The starting design is an antibody Fv set against a largely helical surface of FliS, a flagellar secretion chaperone from Paenibacillus. The structures are computed models, so every effect on binding is a prediction rather than a measurement.

Target: MAPTPNYQQQYLKAKVETASPGDLTLLLYEELHRKLNMARVLYEKGQFPEMMDRLHGARSILYEFIATLNFEYEISHQLRQLYDYYIRRIGDFAVNKDISILDEVIEFAREYTDTWRQALAQVKSAKGKS

Starting design, numbered sequentially along each chain: VH: QVQLVQSGAEVKKPGASVKVSCKASGYTFIDHPINWMRQAPGQGLEWMGWIFPVNGSTTYADKFQGRVTFTLDTSISTAYMELSRLRSDDTAVYYCARLAFFNLIGKSYWGQGTLVTVSS VL: DVVMTQSPLSLPVTLGQPASISCRSSQSLVNHFGIIMLHWYLQKPGQSPQLLIYLASNRASGVPDRFSGSGSGTDFTLKISRVEAEDVGVYYCMQTFSSPHTFGQGTKLEIK

The predicted pose of the binder on its target:
Amino acid sequence: MAPTPNYQQQYLKAKVETASPGDLTLLLYEELHRKLNMARVLYEKGQFPEMMDRLHGARSILYEFIATLNFEYEISHQLRQLYDYYIRRIGDFAVNKDISILDEVIEFAREYTDTWRQALAQVKSAKGKS
Amino acid sequence: QVQLVQSGAEVKKPGASVKVSCKASGYTFIDHPINWMRQAPGQGLEWMGWIFPVNGSTTYADKFQGRVTFTLDTSISTAYMELSRLRSDDTAVYYCARLAFFNLIGKSYWGQGTLVTVSS
Amino acid sequence: DVVMTQSPLSLPVTLGQPASISCRSSQSLVNHFGIIMLHWYLQKPGQSPQLLIYLASNRASGVPDRFSGSGSGTDFTLKISRVEAEDVGVYYCMQTFSSPHTFGQGTKLEIK
């Protein structure tokens, strides 16, 4: 059988390339939250190799957040500090398996996903009416 | 429920220092900057700066640079503002506030204010 | 520093009539996410300031729909469709686009 086309990667690439900076940020926050929740489920099941894959993916998302910041804007400096902290906390959990650390990171991801969703929903509504 | 509770009113002489506390509860303290504002009698609001508990970094408005210091005690979720070399025009109500995540959320939480009176 | 200029500074209004407050910034308040970093606060007599409008046009939780915000770039407006007695106080616009964060001078709304 010919190799299956990697249309999921192609779709994600196209969506990322056409998303506004805010839309991309929200998409990645939702994915971060999903990966961390799955890591928690895998931790409960004792499936540590699969859990580590989710944690690596979560850290990759946080590194992508940092890579896409524009430091001409004040908010980016504060976001960088927050992202640096949580990258370190994911690493701490990966080493010591202290579930309270993972739960801390999950709560951050949940709160900030909701924050970005609320902030961007109103911007999209206003633009769609203009 | 998010709450910011400040220390009580203070009366100081010129040249002294004052330290105002701001105890936060009901949220993840390290995730959100604490802002400090003041309001002289009959005047508008003035931003003094902020401190980010995630790493203790500070930003001070130029007017206060060199006279104001923000500190934290994260073990009790408390922020402090110390203003030195007080002058009579430092008489004001001082507020701490969490302005949500970088002013992106439609909620803000302000302390009740701390009156600092500077008189000889 | 971003200068925020409000007008009028004093706004006597008859109960039930509309009110409008203008705020102008010395530079654009739109960040790289397309988000407008402009907010409106009301300080009622003897109280801490309370958020009315965030990100130029969004009503904060619990704020009546007679309050609305509009504008973009450097010109912003707060409107009250029908002024009520509880609306008395000083209204401030605030920018959080860059440090130092700055407030307008305030607009004192009072009932005629």

The heavy-chain CDR-H2 loop covers target Gln78, Gln81, Leu82 and Tyr85, while CDR-H1 reaches Tyr86 and Glu111. The light-chain loops span from target Tyr73 and Glu74 to Trp116, Ala119 and Gln122.

Step 1. The variant with heavy-chain D31R and light-chain I35F is predicted to bind far more tightly than the start. In CDR-H1, aspartate puts a negative charge beside target Glu111. Arginine forms a salt bridge there instead, keeps the hydrogen bond to Tyr86, and lies against Tyr86 and Phe108. In CDR-L1, phenylalanine retains target Trp116 and Ala119 and adds Leu120 and Val123. Charge pairing and broader nonpolar contact plausibly both help, and this variant becomes the incumbent.

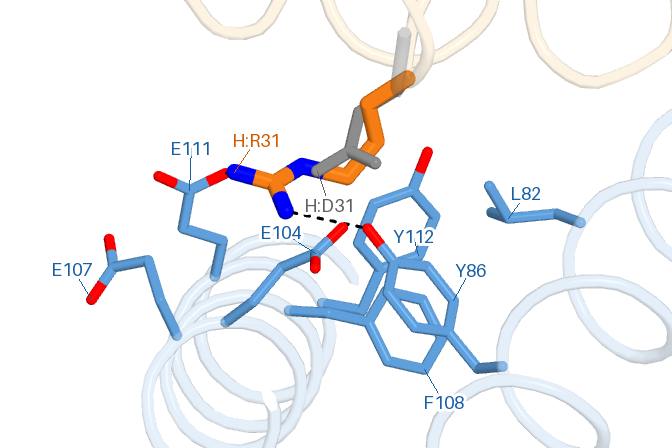
Heavy-chain D31R, old side chain gray and new orange, with target residues including Tyr86, Phe108 and Glu111 in blue. Here and below, any dashes link polar atoms that lie close in one sampled model; the discussion ignores those that don't recur across predictions.

Step 2. Light-chain N31Y/F35Y is expected to lower affinity relative to the incumbent. Light-chain Tyr31 adds target Ile75 to the existing Tyr73 contact, but light-chain Tyr35 gives up target Ala119 and Leu120. A hydroxyl may suit that nonpolar patch poorly, though the two effects cannot be separated. Neither mutation is kept.

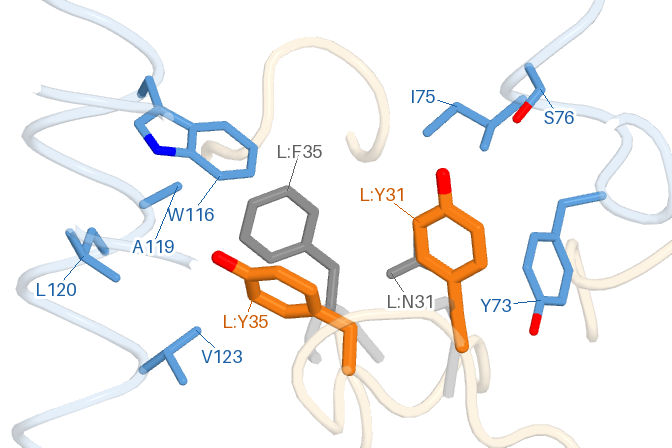
Light-chain N31Y/F35Y with target Tyr73, Ile75, Trp116, Ala119, Leu120 and Val123.

Step 3. With light-chain F33I in place, the modelled binder underperforms the incumbent. Either side chain at this CDR-L1 position touches target Trp116, so the local contacts do not explain the drop. Elsewhere, hydrogen bonds to target Gln81 and Glu74 are lost, although another to Glu74 appears. Phenylalanine stays.

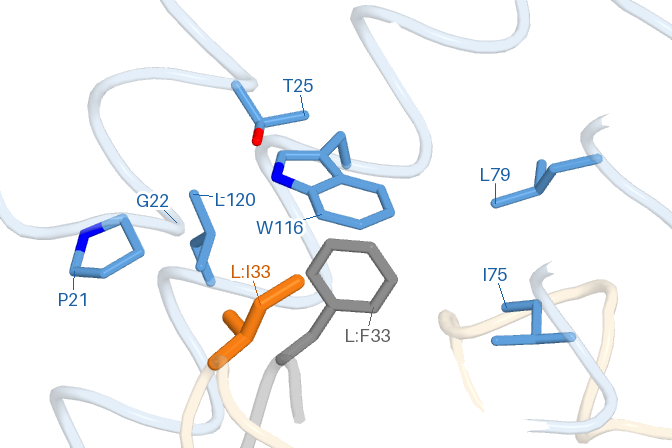
Light-chain F33I with target Pro21, Gly22, Thr25 and Trp116.

Step 4. For heavy-chain N55H with light-chain S98Y, predicted binding worsens sharply. The CDR-H2 asparagine hydrogen-bonds to target Gln81, whereas histidine bonds to that residue's backbone and also touches Tyr85. Light-chain position 98 only grazes target Glu74 before and after, but nearby light-chain His101 loses its bond to that glutamate. Disturbed polar pairing at either site could be responsible, and both mutations are dropped.

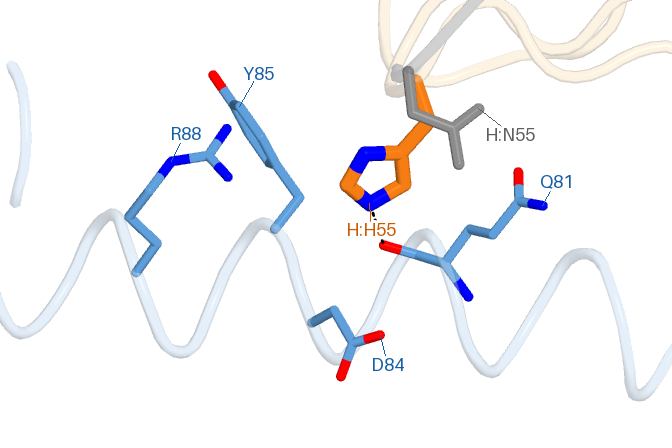
Heavy-chain N55H with target Gln81, Asp84, Tyr85 and Arg88.

Step 5. Following heavy-chain R31K and light-chain F35H, computed binding is greatly reduced. Lysine preserves the salt bridge to target Glu111 but loses arginine's contacts with Tyr86 and Phe108. Histidine, smaller and more polar than phenylalanine, no longer reaches target Leu120. Keeping the charge pair is apparently insufficient when these surrounding contacts go. The incumbent stands.

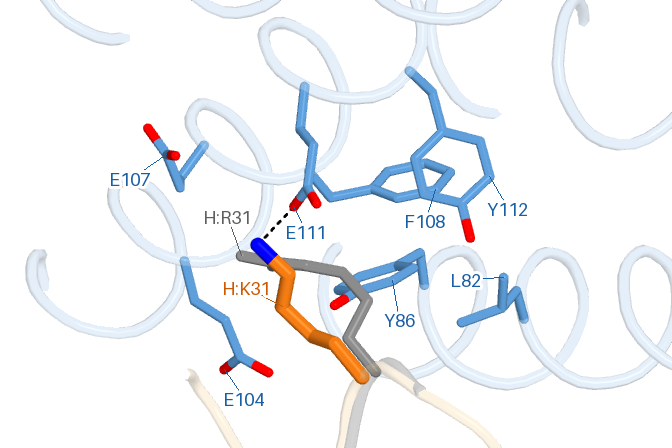
Heavy-chain R31K with target Tyr86, Phe108 and Glu111.

Step 6. In this binder, heavy-chain F101T/L104F reduces predicted binding. Within CDR-H3, heavy-chain Phe101 rests on target Tyr112 and Thr115, while threonine finds no lasting contact. Heavy-chain Leu104 meets target Ile75, Thr115 and Trp116, while its replacement meets only Tyr112. The new ring probably fails to make up for the lost packing, and the pair is discarded.

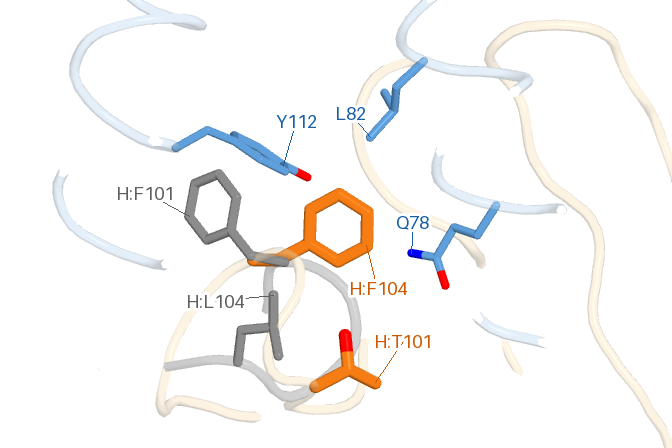
Heavy-chain F101T/L104F, with the old binder overlaid on the new pose, beside target Gln78, Leu82 and Tyr112.

Step 7. The variant with heavy-chain R31M and light-chain N31Y is predicted to bind far less tightly than the incumbent. Methionine touches target Phe108 and makes a backbone hydrogen bond to Tyr112, but forfeits the Glu111 salt bridge and the Tyr86 bond. The light-chain tyrosine again adds target Ile75. The missing arginine is the likelier cause, though the tyrosine may share the blame. Neither is retained.

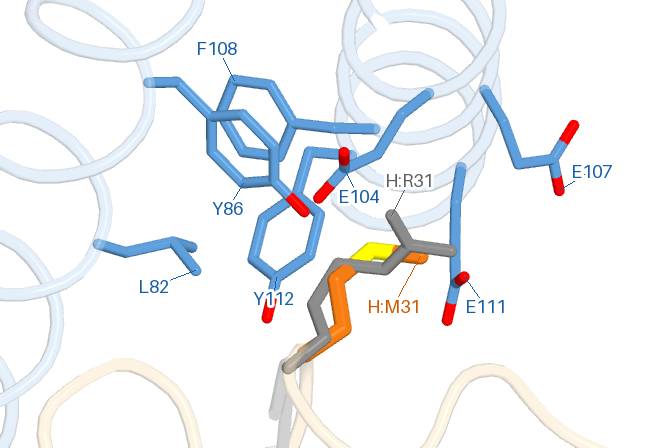
Heavy-chain R31M with target Tyr86, Phe108, Glu111 and Tyr112.

Step 8. Heavy-chain I105T with light-chain N31I is expected to raise affinity. In CDR-H3, isoleucine's packing against target Thr115 gives way to threonine's faint contact with Thr115 and Gln118. The new light-chain isoleucine sits against target Tyr73 as asparagine does, perhaps offering the ring a better nonpolar partner. Elsewhere, light-chain Phe33 gains target Thr25. These contacts single out neither mutation, and both enter the incumbent.

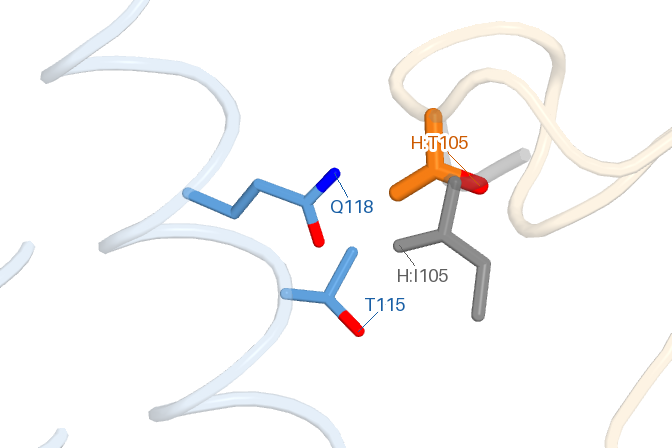
Heavy-chain I105T with target Thr115 and Gln118.

Step 9. With light-chain I31M/F33V in place, the binder is predicted to roughly match the incumbent. Methionine extends from target Tyr73 to Ile75. Valine only skims the area where phenylalanine covers target Pro21, Gly22, Thr25, Trp116 and Leu120. A gain at one position may offset a loss at the other, and the incumbent is unchanged.

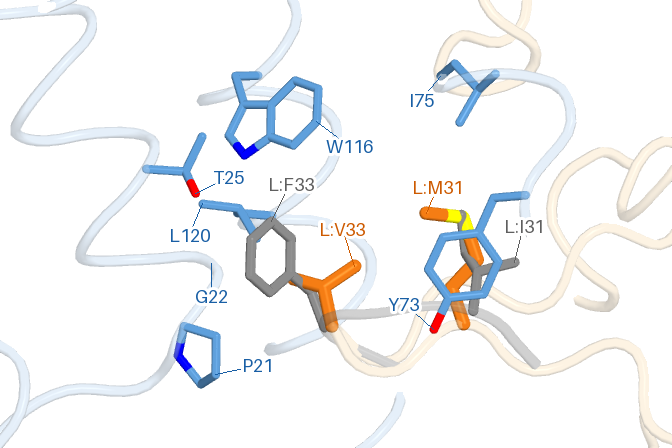
Light-chain I31M/F33V with target Pro21, Gly22, Tyr73, Ile75 and Trp116.

Step 10. For heavy-chain R31F alone, modelled binding worsens greatly. The ring lies against target Glu107, Phe108 and Glu111, and the backbone bond to Tyr112 survives, but the salt bridge and the Tyr86 contacts vanish. This isolates arginine's value and suggests that bulk cannot replace charge and hydrogen bonding at this acidic site. Arginine stays.

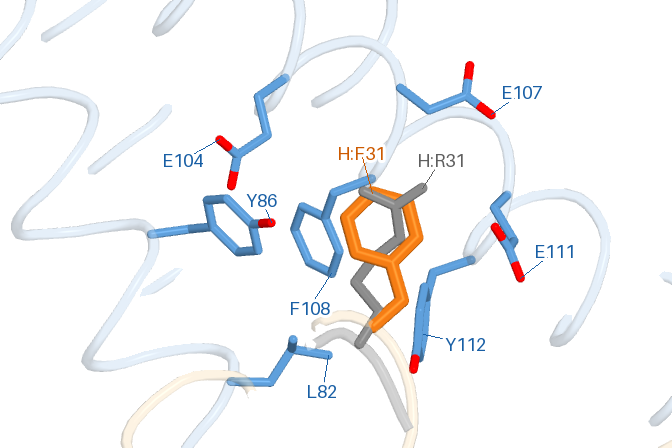
Heavy-chain R31F with target Tyr86, Glu107, Phe108 and Glu111.

Step 11. Following heavy-chain F52Y/T59G in CDR-H2, predicted binding is reduced. Tyrosine meets target Gln78, Gln81 and Leu82 just as phenylalanine does, but neighbouring heavy-chain Val54 loses target Leu82. Glycine removes a marginal contact with target Glu74. The added hydroxyl or a more flexible backbone might unsettle the loop, and the pair is set aside.

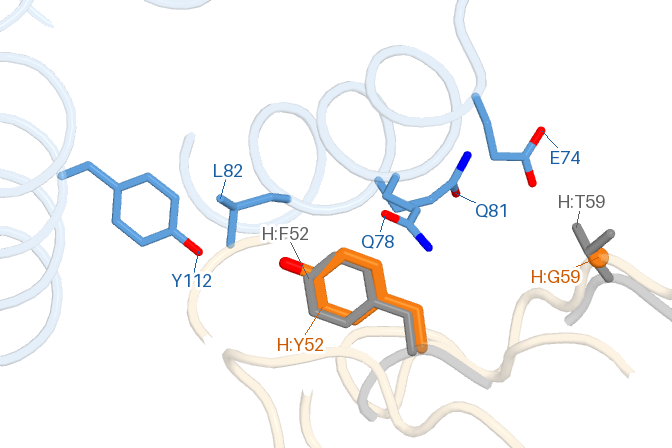
Heavy-chain F52Y/T59G with target Glu74, Gln78, Gln81 and Leu82.

Step 12. Light-chain F33L/T96I strongly reduces computed binding. Leucine keeps target Pro21, Gly22 and Trp116 but misses Thr25 and Leu120. Light-chain position 96, in CDR-L3, hardly reaches target Glu74 with either side chain. Lost ring coverage may matter, as may an indirect effect of the isoleucine, but the contacts leave the size of the drop unexplained. Neither is carried forward.

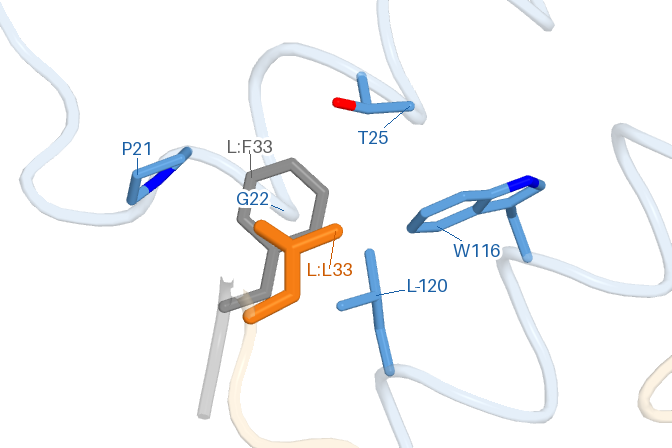
Light-chain F33L with target Pro21, Gly22, Thr25, Trp116 and Leu120.

Step 13. The light-chain H32F variant is predicted to bind more tightly than the incumbent. Histidine at this CDR-L1 position touches only target Tyr73, while phenylalanine also engages Ile75 and Trp116. A nonpolar ring seems to suit these hydrophobic neighbours, even though heavy-chain hydrogen bonds to target Tyr112 and Glu74 disappear. The mutation joins the incumbent.

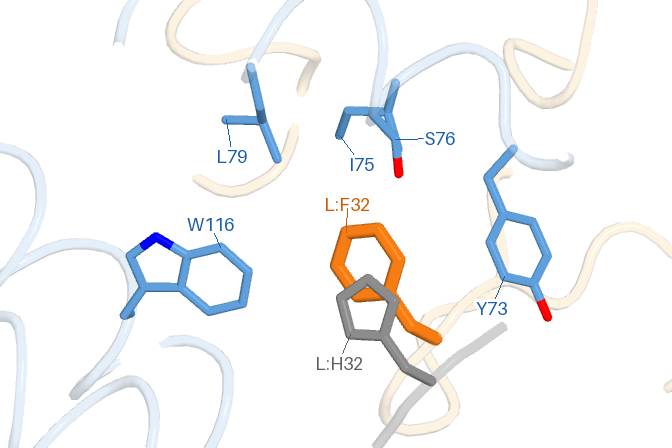
Light-chain H32F with target Tyr73, Ile75 and Trp116.

Step 14. Light-chain F35R is expected to lower affinity. Arginine keeps target Val123 and hydrogen-bonds to the Ala119 backbone, but surrenders the ring's packing against Trp116 and Ala119. A charged group appears to be a poor trade on this nonpolar surface, and phenylalanine remains.

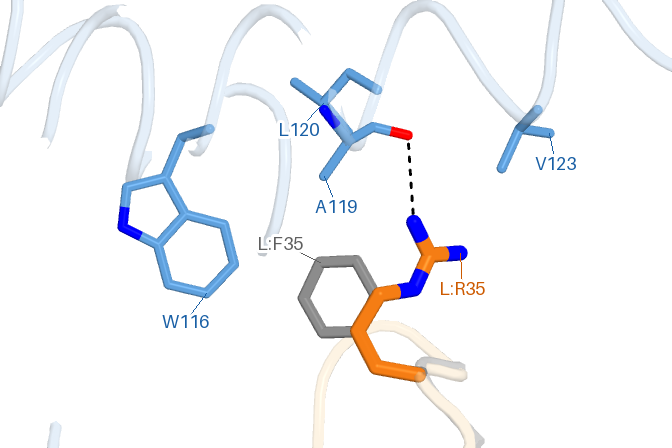
Light-chain F35R with target Trp116, Ala119, Leu120 and Val123.

Step 15. With heavy-chain V54I and light-chain F97N in place, the modelled binder about equals the incumbent. Isoleucine adds target Tyr86 to valine's contacts with Gln81, Leu82 and Tyr85. In CDR-L3, asparagine exchanges the ring's contact with target Tyr73 for a backbone-to-backbone bond with Glu74, while light-chain Ser99 loses its bonds to that glutamate. Gains and losses may cancel, and neither mutation is adopted.

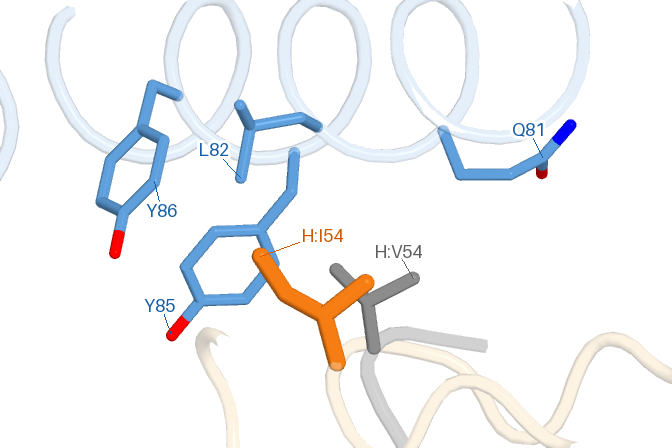
Heavy-chain V54I with target Gln81, Leu82, Tyr85 and Tyr86.

The best of the series is the step 13 design, carrying heavy-chain D31R/I105T and light-chain N31I/H32F/I35F. It is predicted to bind far better than the start, with a confidently modelled interface.

Final design: VH: QVQLVQSGAEVKKPGASVKVSCKASGYTFIRHPINWMRQAPGQGLEWMGWIFPVNGSTTYADKFQGRVTFTLDTSISTAYMELSRLRSDDTAVYYCARLAFFNLTGKSYWGQGTLVTVSS VL: DVVMTQSPLSLPVTLGQPASISCRSSQSLVIFFGFIMLHWYLQKPGQSPQLLIYLASNRASGVPDRFSGSGSGTDFTLKISRVEAEDVGVYYCMQTFSSPHTFGQGTKLEIK

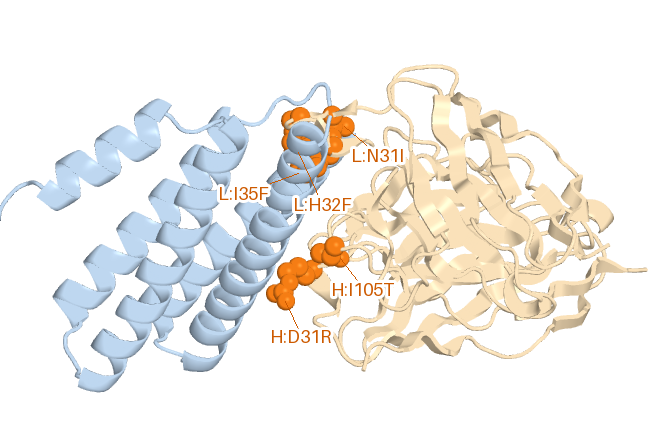
The whole final complex, with the target pale blue, the binder pale orange and side chains that differ from the start as orange spheres.

Against FliS, the predictions most clearly favor arginine at heavy-chain position 31, where it pairs with target Glu111 while engaging Tyr86 and Phe108. They also favor a hydrophobic CDR-L1, with light-chain Phe32, Phe33 and Phe35 gathered around target Trp116. Light-chain Ile31 and heavy-chain Thr105 are supported only as a pair. Paired mutations also argue tentatively for keeping heavy-chain Phe52, Phe101 and Leu104 for packing, and heavy-chain Asn55 as a hydrogen-bond partner for target Gln81.

The predictions disfavor acidic or purely nonpolar residues at heavy-chain position 31, and polar or charged ones at light-chain position 35. Aliphatic replacements for light-chain Phe33 at best break even, and then only alongside another mutation.